User: The target is a Roadblock/LAMTOR2 domain-containing protein from Hymenobacter, possibly just one domain of it, and the binder is a 76-residue minibinder.

Target sequence: MRIPFLNQLVVKKITGDAVGASRSSAEALIRDLLRELPELVAVAVMDTASSKMVAAYTATAKFDPYKLPTRSTDLFRGLQRMLGAPWLQGQQVNDLVLVLDEQLHCLRPLSQGRQICYLVVLLADTNMSLVRDVLRRHTY

Starting binder: SKEVEKKLRKLLEELFKDVKKIMEDIANGKPGDKIKVGLSVGNVEVWPEAKMPESFVEKLADRFQDKLEEYAKRVN

The two are predicted to dock like this:
């Protein structure tokens, strides 16, 4: 029997370049997201300063989270620079959300902006507010 | 403060006005998937509306970052 609609999942475990407490916290976040979001496509936790992948997961070979670090951390650092003006009084990014047809991409800072989480979810049986709330609740 | 939030909203709306113009130019007026981009900072959240092909997302991210760098220079 062949299952033609299932993509072959090359990696079904959490990967990454970090070790120690930093890695453990990111892995715990990813496991919590996997538990609460059955439609999760991919998630990456990245170091803002170095652009290194702390931990990552993908449910499909069609989405490679390792293409995210440079662009997403550059984007977030740009936001931090814009918000660093003194008159903004330390306002911080809560999240950046992109809604595409049936996909939601959510970028949210972790560890006071020292890391970011980039989450991709299909919106088949869920909604934007739920996904944003799930990610927010597990943010460290 | 409410004054900071008001100024922040204006800044974010101006940023997205530039981004929206870029998105419309690139979309070429073609029908495509609806795209919404939301940015939440402090107590302020802005959501410009746009329509563009799905393959446009990476180009949008690049152009949005370019505008962020411009705005970072202007406010610092």

Where do they meet?

Model: The site is an exposed target strand, N94 to V99, beside a helical surface bearing L75, L79, M82 and W87. The binder's first strand pairs with the target's, while its two helices cover the hydrophobic surface. All structures and binding effects here come from computation, not measurement.

User: The starting binder is the parent sequence for the first trial. Does S40Q/W47V strengthen its predicted hold?

Model: No, predicted binding gets far weaker, and the variant cannot be placed reliably. Binder S40 hydrogen-bonds with target N94 and D95, and W47 covers target V97, V99 and M128. Glutamine may be too long and valine too small, but their effects are not separated.

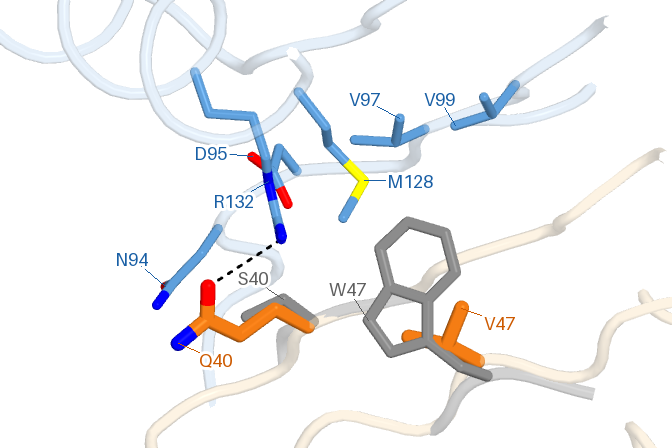
S40Q/W47V near target N94, D95, V97, V99, M128 and R132, with old side chains gray, new ones orange and target residues blue. In every panel, a dashed line is a polar contact in that particular model; some don't hold up in repeat predictions, and the text doesn't count them.

User: Does L11R/L39F/E69D retain less predicted affinity than the parent sequence?

Model: No, it retains about the same, and the parent stays. Binder F39 keeps leucine's contacts with target L79 and L96. R11 leaves target M82 and W87 for the like-charged R81, and the shorter D69 loses the salt bridge to R81. The binder repositions, and new contacts, such as its L12 with target M82, may compensate.

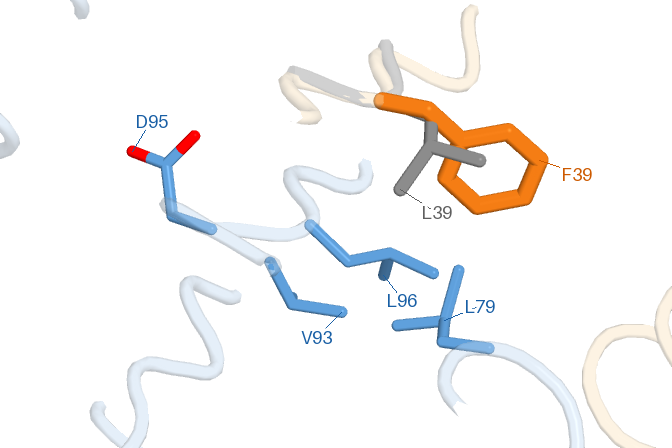
L39F beside target L79, V93, D95 and L96.

User: Claim: L8E/E45L/A72R is predicted to bind better than the parent sequence. Agree or disagree?

Model: Disagree; it is predicted to bind far worse, with no dependable arrangement. Binder L8 lay against target L88 and Q91, E45 paired with target R132, and A72 sat by target R81 and M82. Burying an acid, removing a salt bridge and crowding positive charges could each hurt.

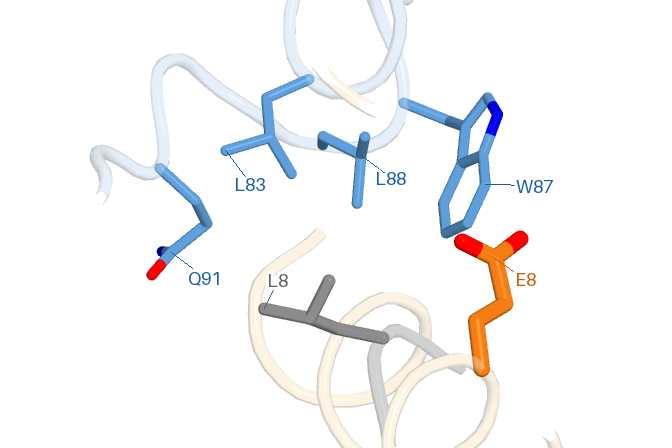
L8E, overlaid on the earlier pose, with target L83, W87, L88 and Q91.

User: Is K7E/N76H a better binder in the predictions?

Model: No, it is on par, so the parent stays. Binder K7 lay along target W87, which E7 only grazes, and H76 loses the hydrogen bond to target R81's backbone. Binder E69's salt bridge also goes, while Y71 gains contact with target W87. The lost contacts seem dispensable or compensated.

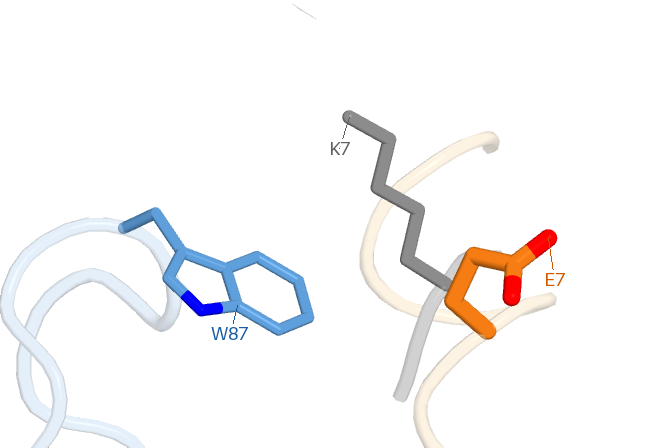
K7E beside target W87.

User: Which way does predicted binding move with L60Q/N76W?

Model: Upward: predicted binding improves, and this becomes the parent sequence. Binder position 60, in the second helix, has no lasting target contact either way, and W76 gives up the hydrogen bond to target R81. The contacts do not explain the gain.

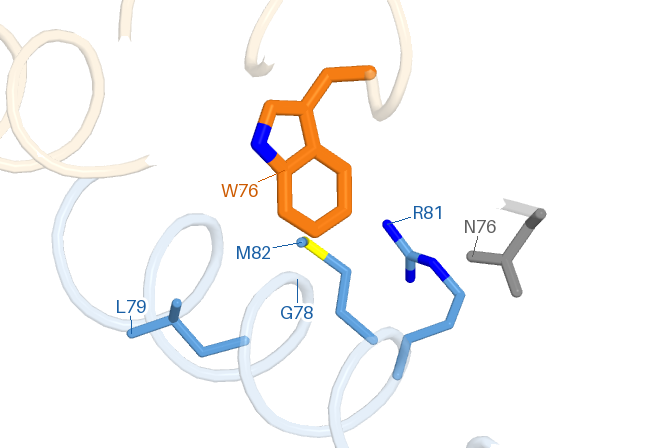
N76W with target G78, L79, R81 and M82, the old binder overlaid on the new pose.

User: How does V19L/V37I compare with this parent in predicted affinity?

Model: It falls short and is dropped. Binder V19, in the first helix, brushed target L75 and L96, whereas L19 makes no consistent contact. Strand residue 37 still meets target L98, but the binder moves, and its I22 and M23 lose contacts. The added bulk may disturb the fit.

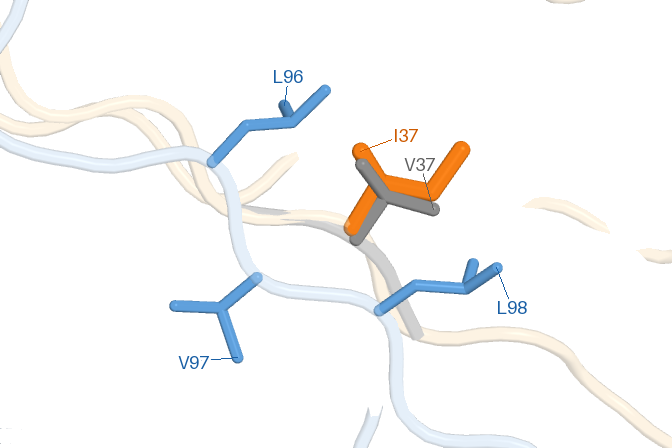
V37I beside target L96, V97 and L98.

User: Does K36I/W76N strengthen the predicted hold?

Model: No, predicted binding stays roughly where it was, and the parent is kept. Binder I36 preserves lysine's hydrogen bond with target V99, which runs between backbones and needs no particular side chain. Position 76 stays uninvolved as either residue.

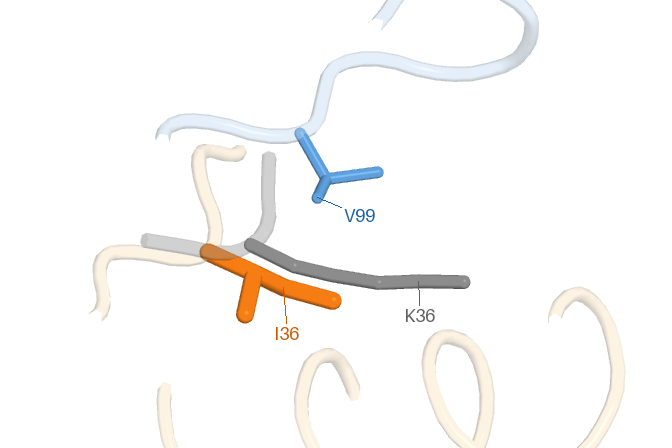
K36I beside target V99.

User: Does A27D/I35F/E45H retain less predicted affinity?

Model: Yes, it retains less and is set aside. Binder A27 and I35 both rested against target L98; in the repositioned complex neither replacement does, and F35 only skims target V99 and L100. H45 loses the salt bridge to target R132. Poorer hydrophobic fit and lost charge pairing may both contribute.

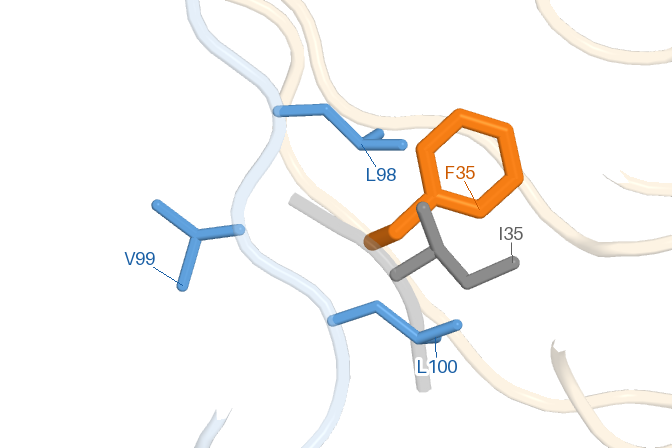
I35F beside target L98, V99 and L100.

User: Claim: V4T/P48A/W76N is predicted to beat the parent sequence. Agree or disagree?

Model: Agree, it is predicted to bind better and becomes the parent. Binder T4 touches target L88 more lightly than valine did, and positions 48 and 76 have no stable target contacts. Elsewhere, binder L11, V19 and M23 gain contacts with target L79, L98 and H105, respectively. Better seating of the first helix might explain it, though no single substitution can be credited.

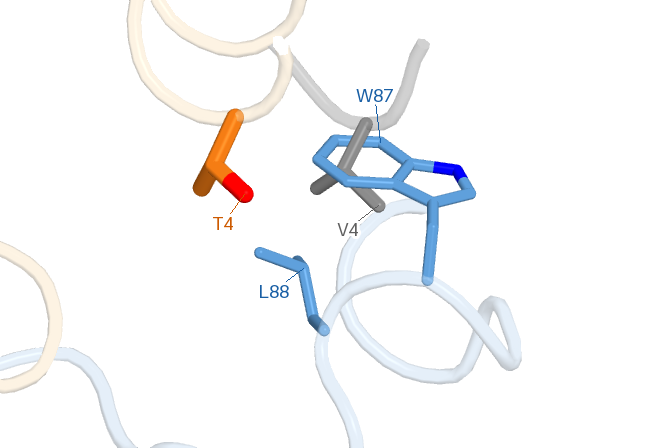
V4T with target W87 and L88, the old binder overlaid on the new pose.

User: Is E14R/V37E a better predicted binder than that parent?

Model: No, it is far poorer, with no credible modelled complex. Binder E14 only grazed target M82, but V37 sat against target L98. Putting a charge into that hydrophobic contact is the likelier cause.

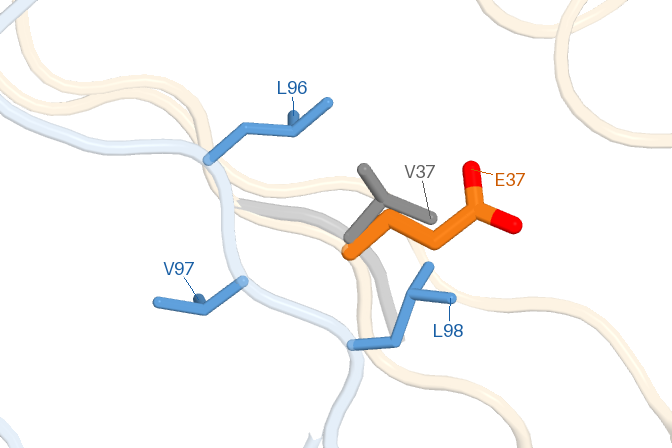
V37E beside target L96, V97 and L98.

User: In which direction does M23F/V37I move predicted binding?

Model: Downward: predicted binding deteriorates, so the parent stays. Binder F23 keeps target L98 and trades methionine's contacts with L100 and H105 for L75, L96 and Y118. I37 still meets target L98, but binder L11 and D18 lose contacts. A rigid ring reaching new neighbours need not fit better, and V37I may share the blame.

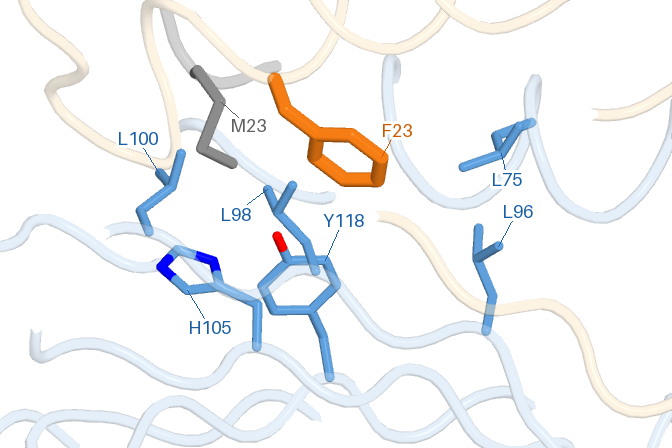
M23F among target L75, L96, L98, L100, H105 and Y118.

User: How does L8F/L39P compare in predicted affinity?

Model: It falls far short, and its placement is uncertain. Binder L8 contacted target W87 and L88, and L39 contacted target L79 and L96. Phenylalanine was tolerated at 39, but proline lacks a backbone NH and probably distorts the pairing strand. F8 may add crowding.

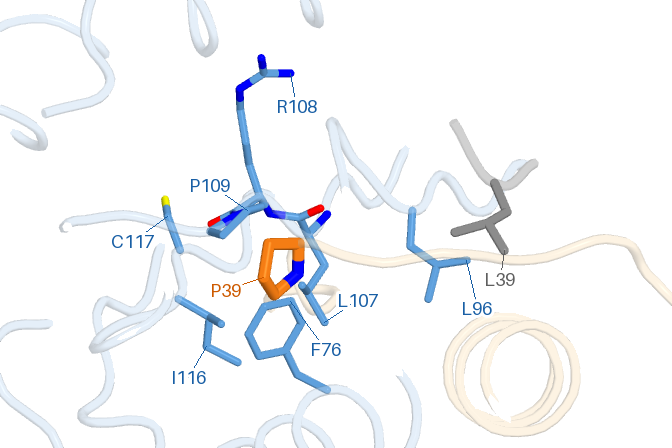
L39P, overlaid on the earlier pose, with target F76, L96, L107, R108, P109, I116 and C117.

User: Does T4R/V37I strengthen the predicted hold?

Model: No, predicted binding gets weaker, and the parent remains. Binder position 4 swaps glancing contacts with target W87 and L88 for equally light ones with Q89 and Q91, while I37 keeps target L98. V37I has now accompanied three declines, suggesting valine fits better, though it has never been tried alone.

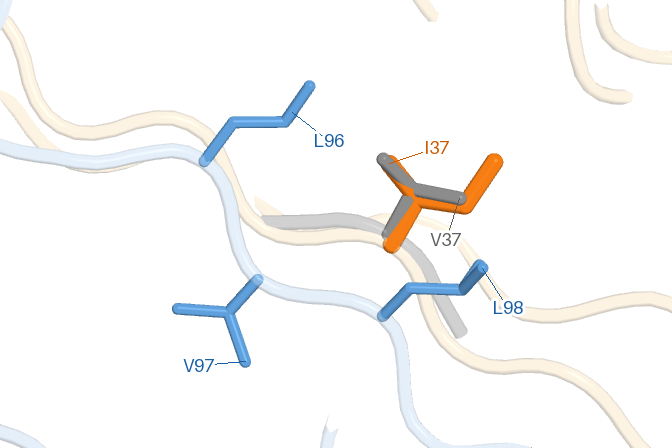
V37I with target L96, V97 and L98.

User: Does V37W/G38F retain less predicted affinity?

Model: Yes, it retains less and is dropped. Binder W37 still meets target L98, and F38 keeps the backbone bond to target V97 while adding contacts with V97, V99 and M128. However, the binder shifts, and its L11, D18 and V19 lose earlier partners. Two large rings may overfill the junction.

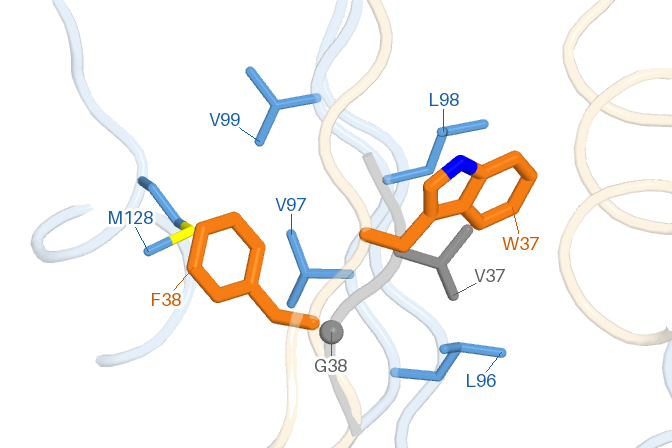
V37W/G38F with target L96, V97, L98, V99 and M128.

User: Claim: V19W/K36V is predicted to bind better than the parent sequence. Agree or disagree?

Model: Agree, it is predicted to bind far better and becomes the parent. Binder V36 keeps the backbone bond to target V99 and now also nestles against that residue. W19 loses valine's contact with target L98, but the binder resettles, bringing its I35 and E54 onto target L100. Valine suits strands, yet the similar isoleucine brought no gain in K36I/W76N, so W19 may matter through the repositioning.

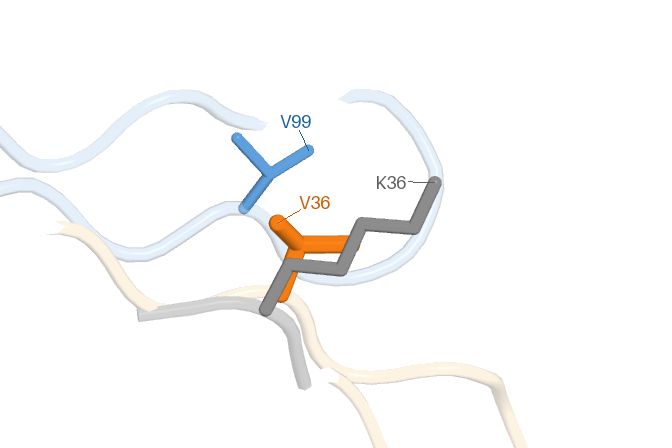
K36V beside target V99.

User: Is A61G/E69D a better binder than this parent in the predictions?

Model: No, it is far poorer and is set aside. Binder G61 loses alanine's contact with target R71, D69 loses the salt bridge to target R81, and the binder moves. E69D appeared in an earlier neutral trial, so suspicion leans toward glycine loosening the second helix, although the parent differed then.

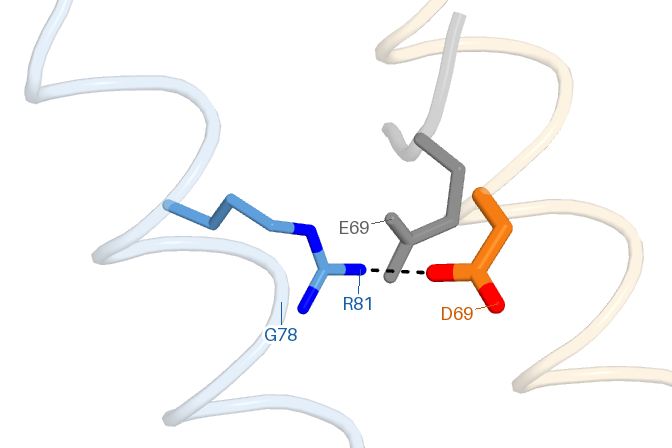
E69D with target G78 and R81.

User: Which way does predicted binding go with E58H/Q60L?

Model: Upward: predicted binding improves, giving a new parent sequence. Binder H58 gives up a salt bridge to target R71, and the restored L60 stays clear of the target. Binder V57 gains contact with target L100, while F64 loses target L75. These contacts do not clearly explain the gain.

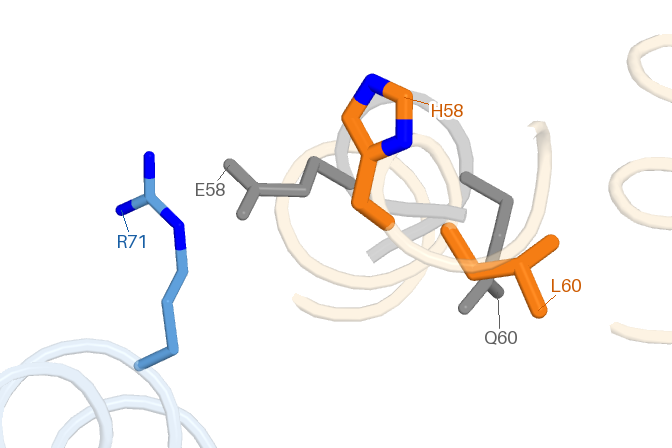
E58H/Q60L with target R71.

User: How does L39F/V41H compare with that parent in predicted affinity?

Model: It falls far short, with no trustworthy bound arrangement. Binder L39 contacted target L79 and L96, and V41 sat among target L83, Q91 and V93. Since L39F was tolerated in an earlier setting, the larger, more polar histidine is the likelier problem.

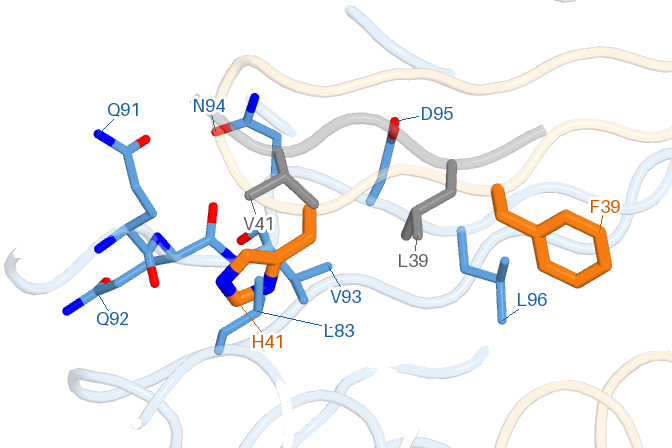
L39F/V41H, overlaid on the earlier pose, with target L83, Q91, Q92, V93, N94, D95 and L96.

User: Which design is best overall, and what does this target want?

Model: The E58H/Q60L variant is best, with a confidently modelled interface and far better predicted binding than the start. Its net changes are V4T/V19W/K36V/P48A/E58H.

Final binder: SKETEKKLRKLLEELFKDWKKIMEDIANGKPGDKIVVGLSVGNVEVWAEAKMPESFVHKLADRFQDKLEEYAKRVN

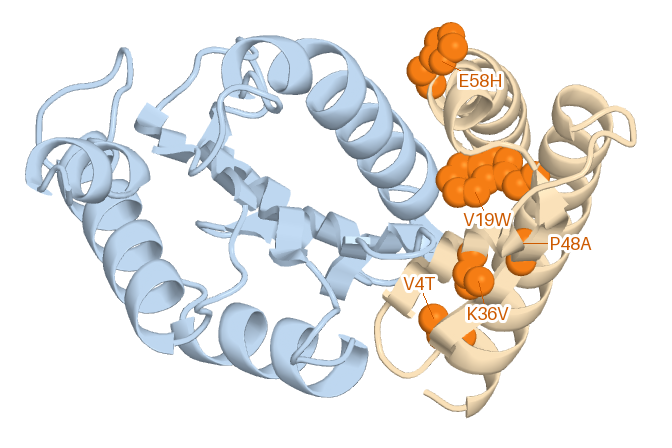
The final complex, target pale blue and binder pale orange, with side chains that differ from the start as orange spheres.

The predictions favor a binder strand whose V36, G38, S40 and G42 pair with the target backbone from V99 to Q92. They favor modest hydrophobic side chains at binder 35, 37, 39 and 41, with room for phenylalanine at 39 in one setting, and W47 over target V97 and M128.

In the binder's helices, the favored design has hydrophobic L8 against target L88, and L11, L15 and L68 around target M82. W19, which meets target L96 in the final model, is best kept together with V36. Around the edge, binder E45, D62 and E69 pair with target R132, R71 and R81, though the salt bridges from 58 and 69 could be lost without a net predicted cost.

Since every trial combines substitutions, the warnings are inferences: avoid charged or polar residues at binder 8, 37 and 41, proline in the pairing strand, extra bulk at 37 and 38, and glycine at 61.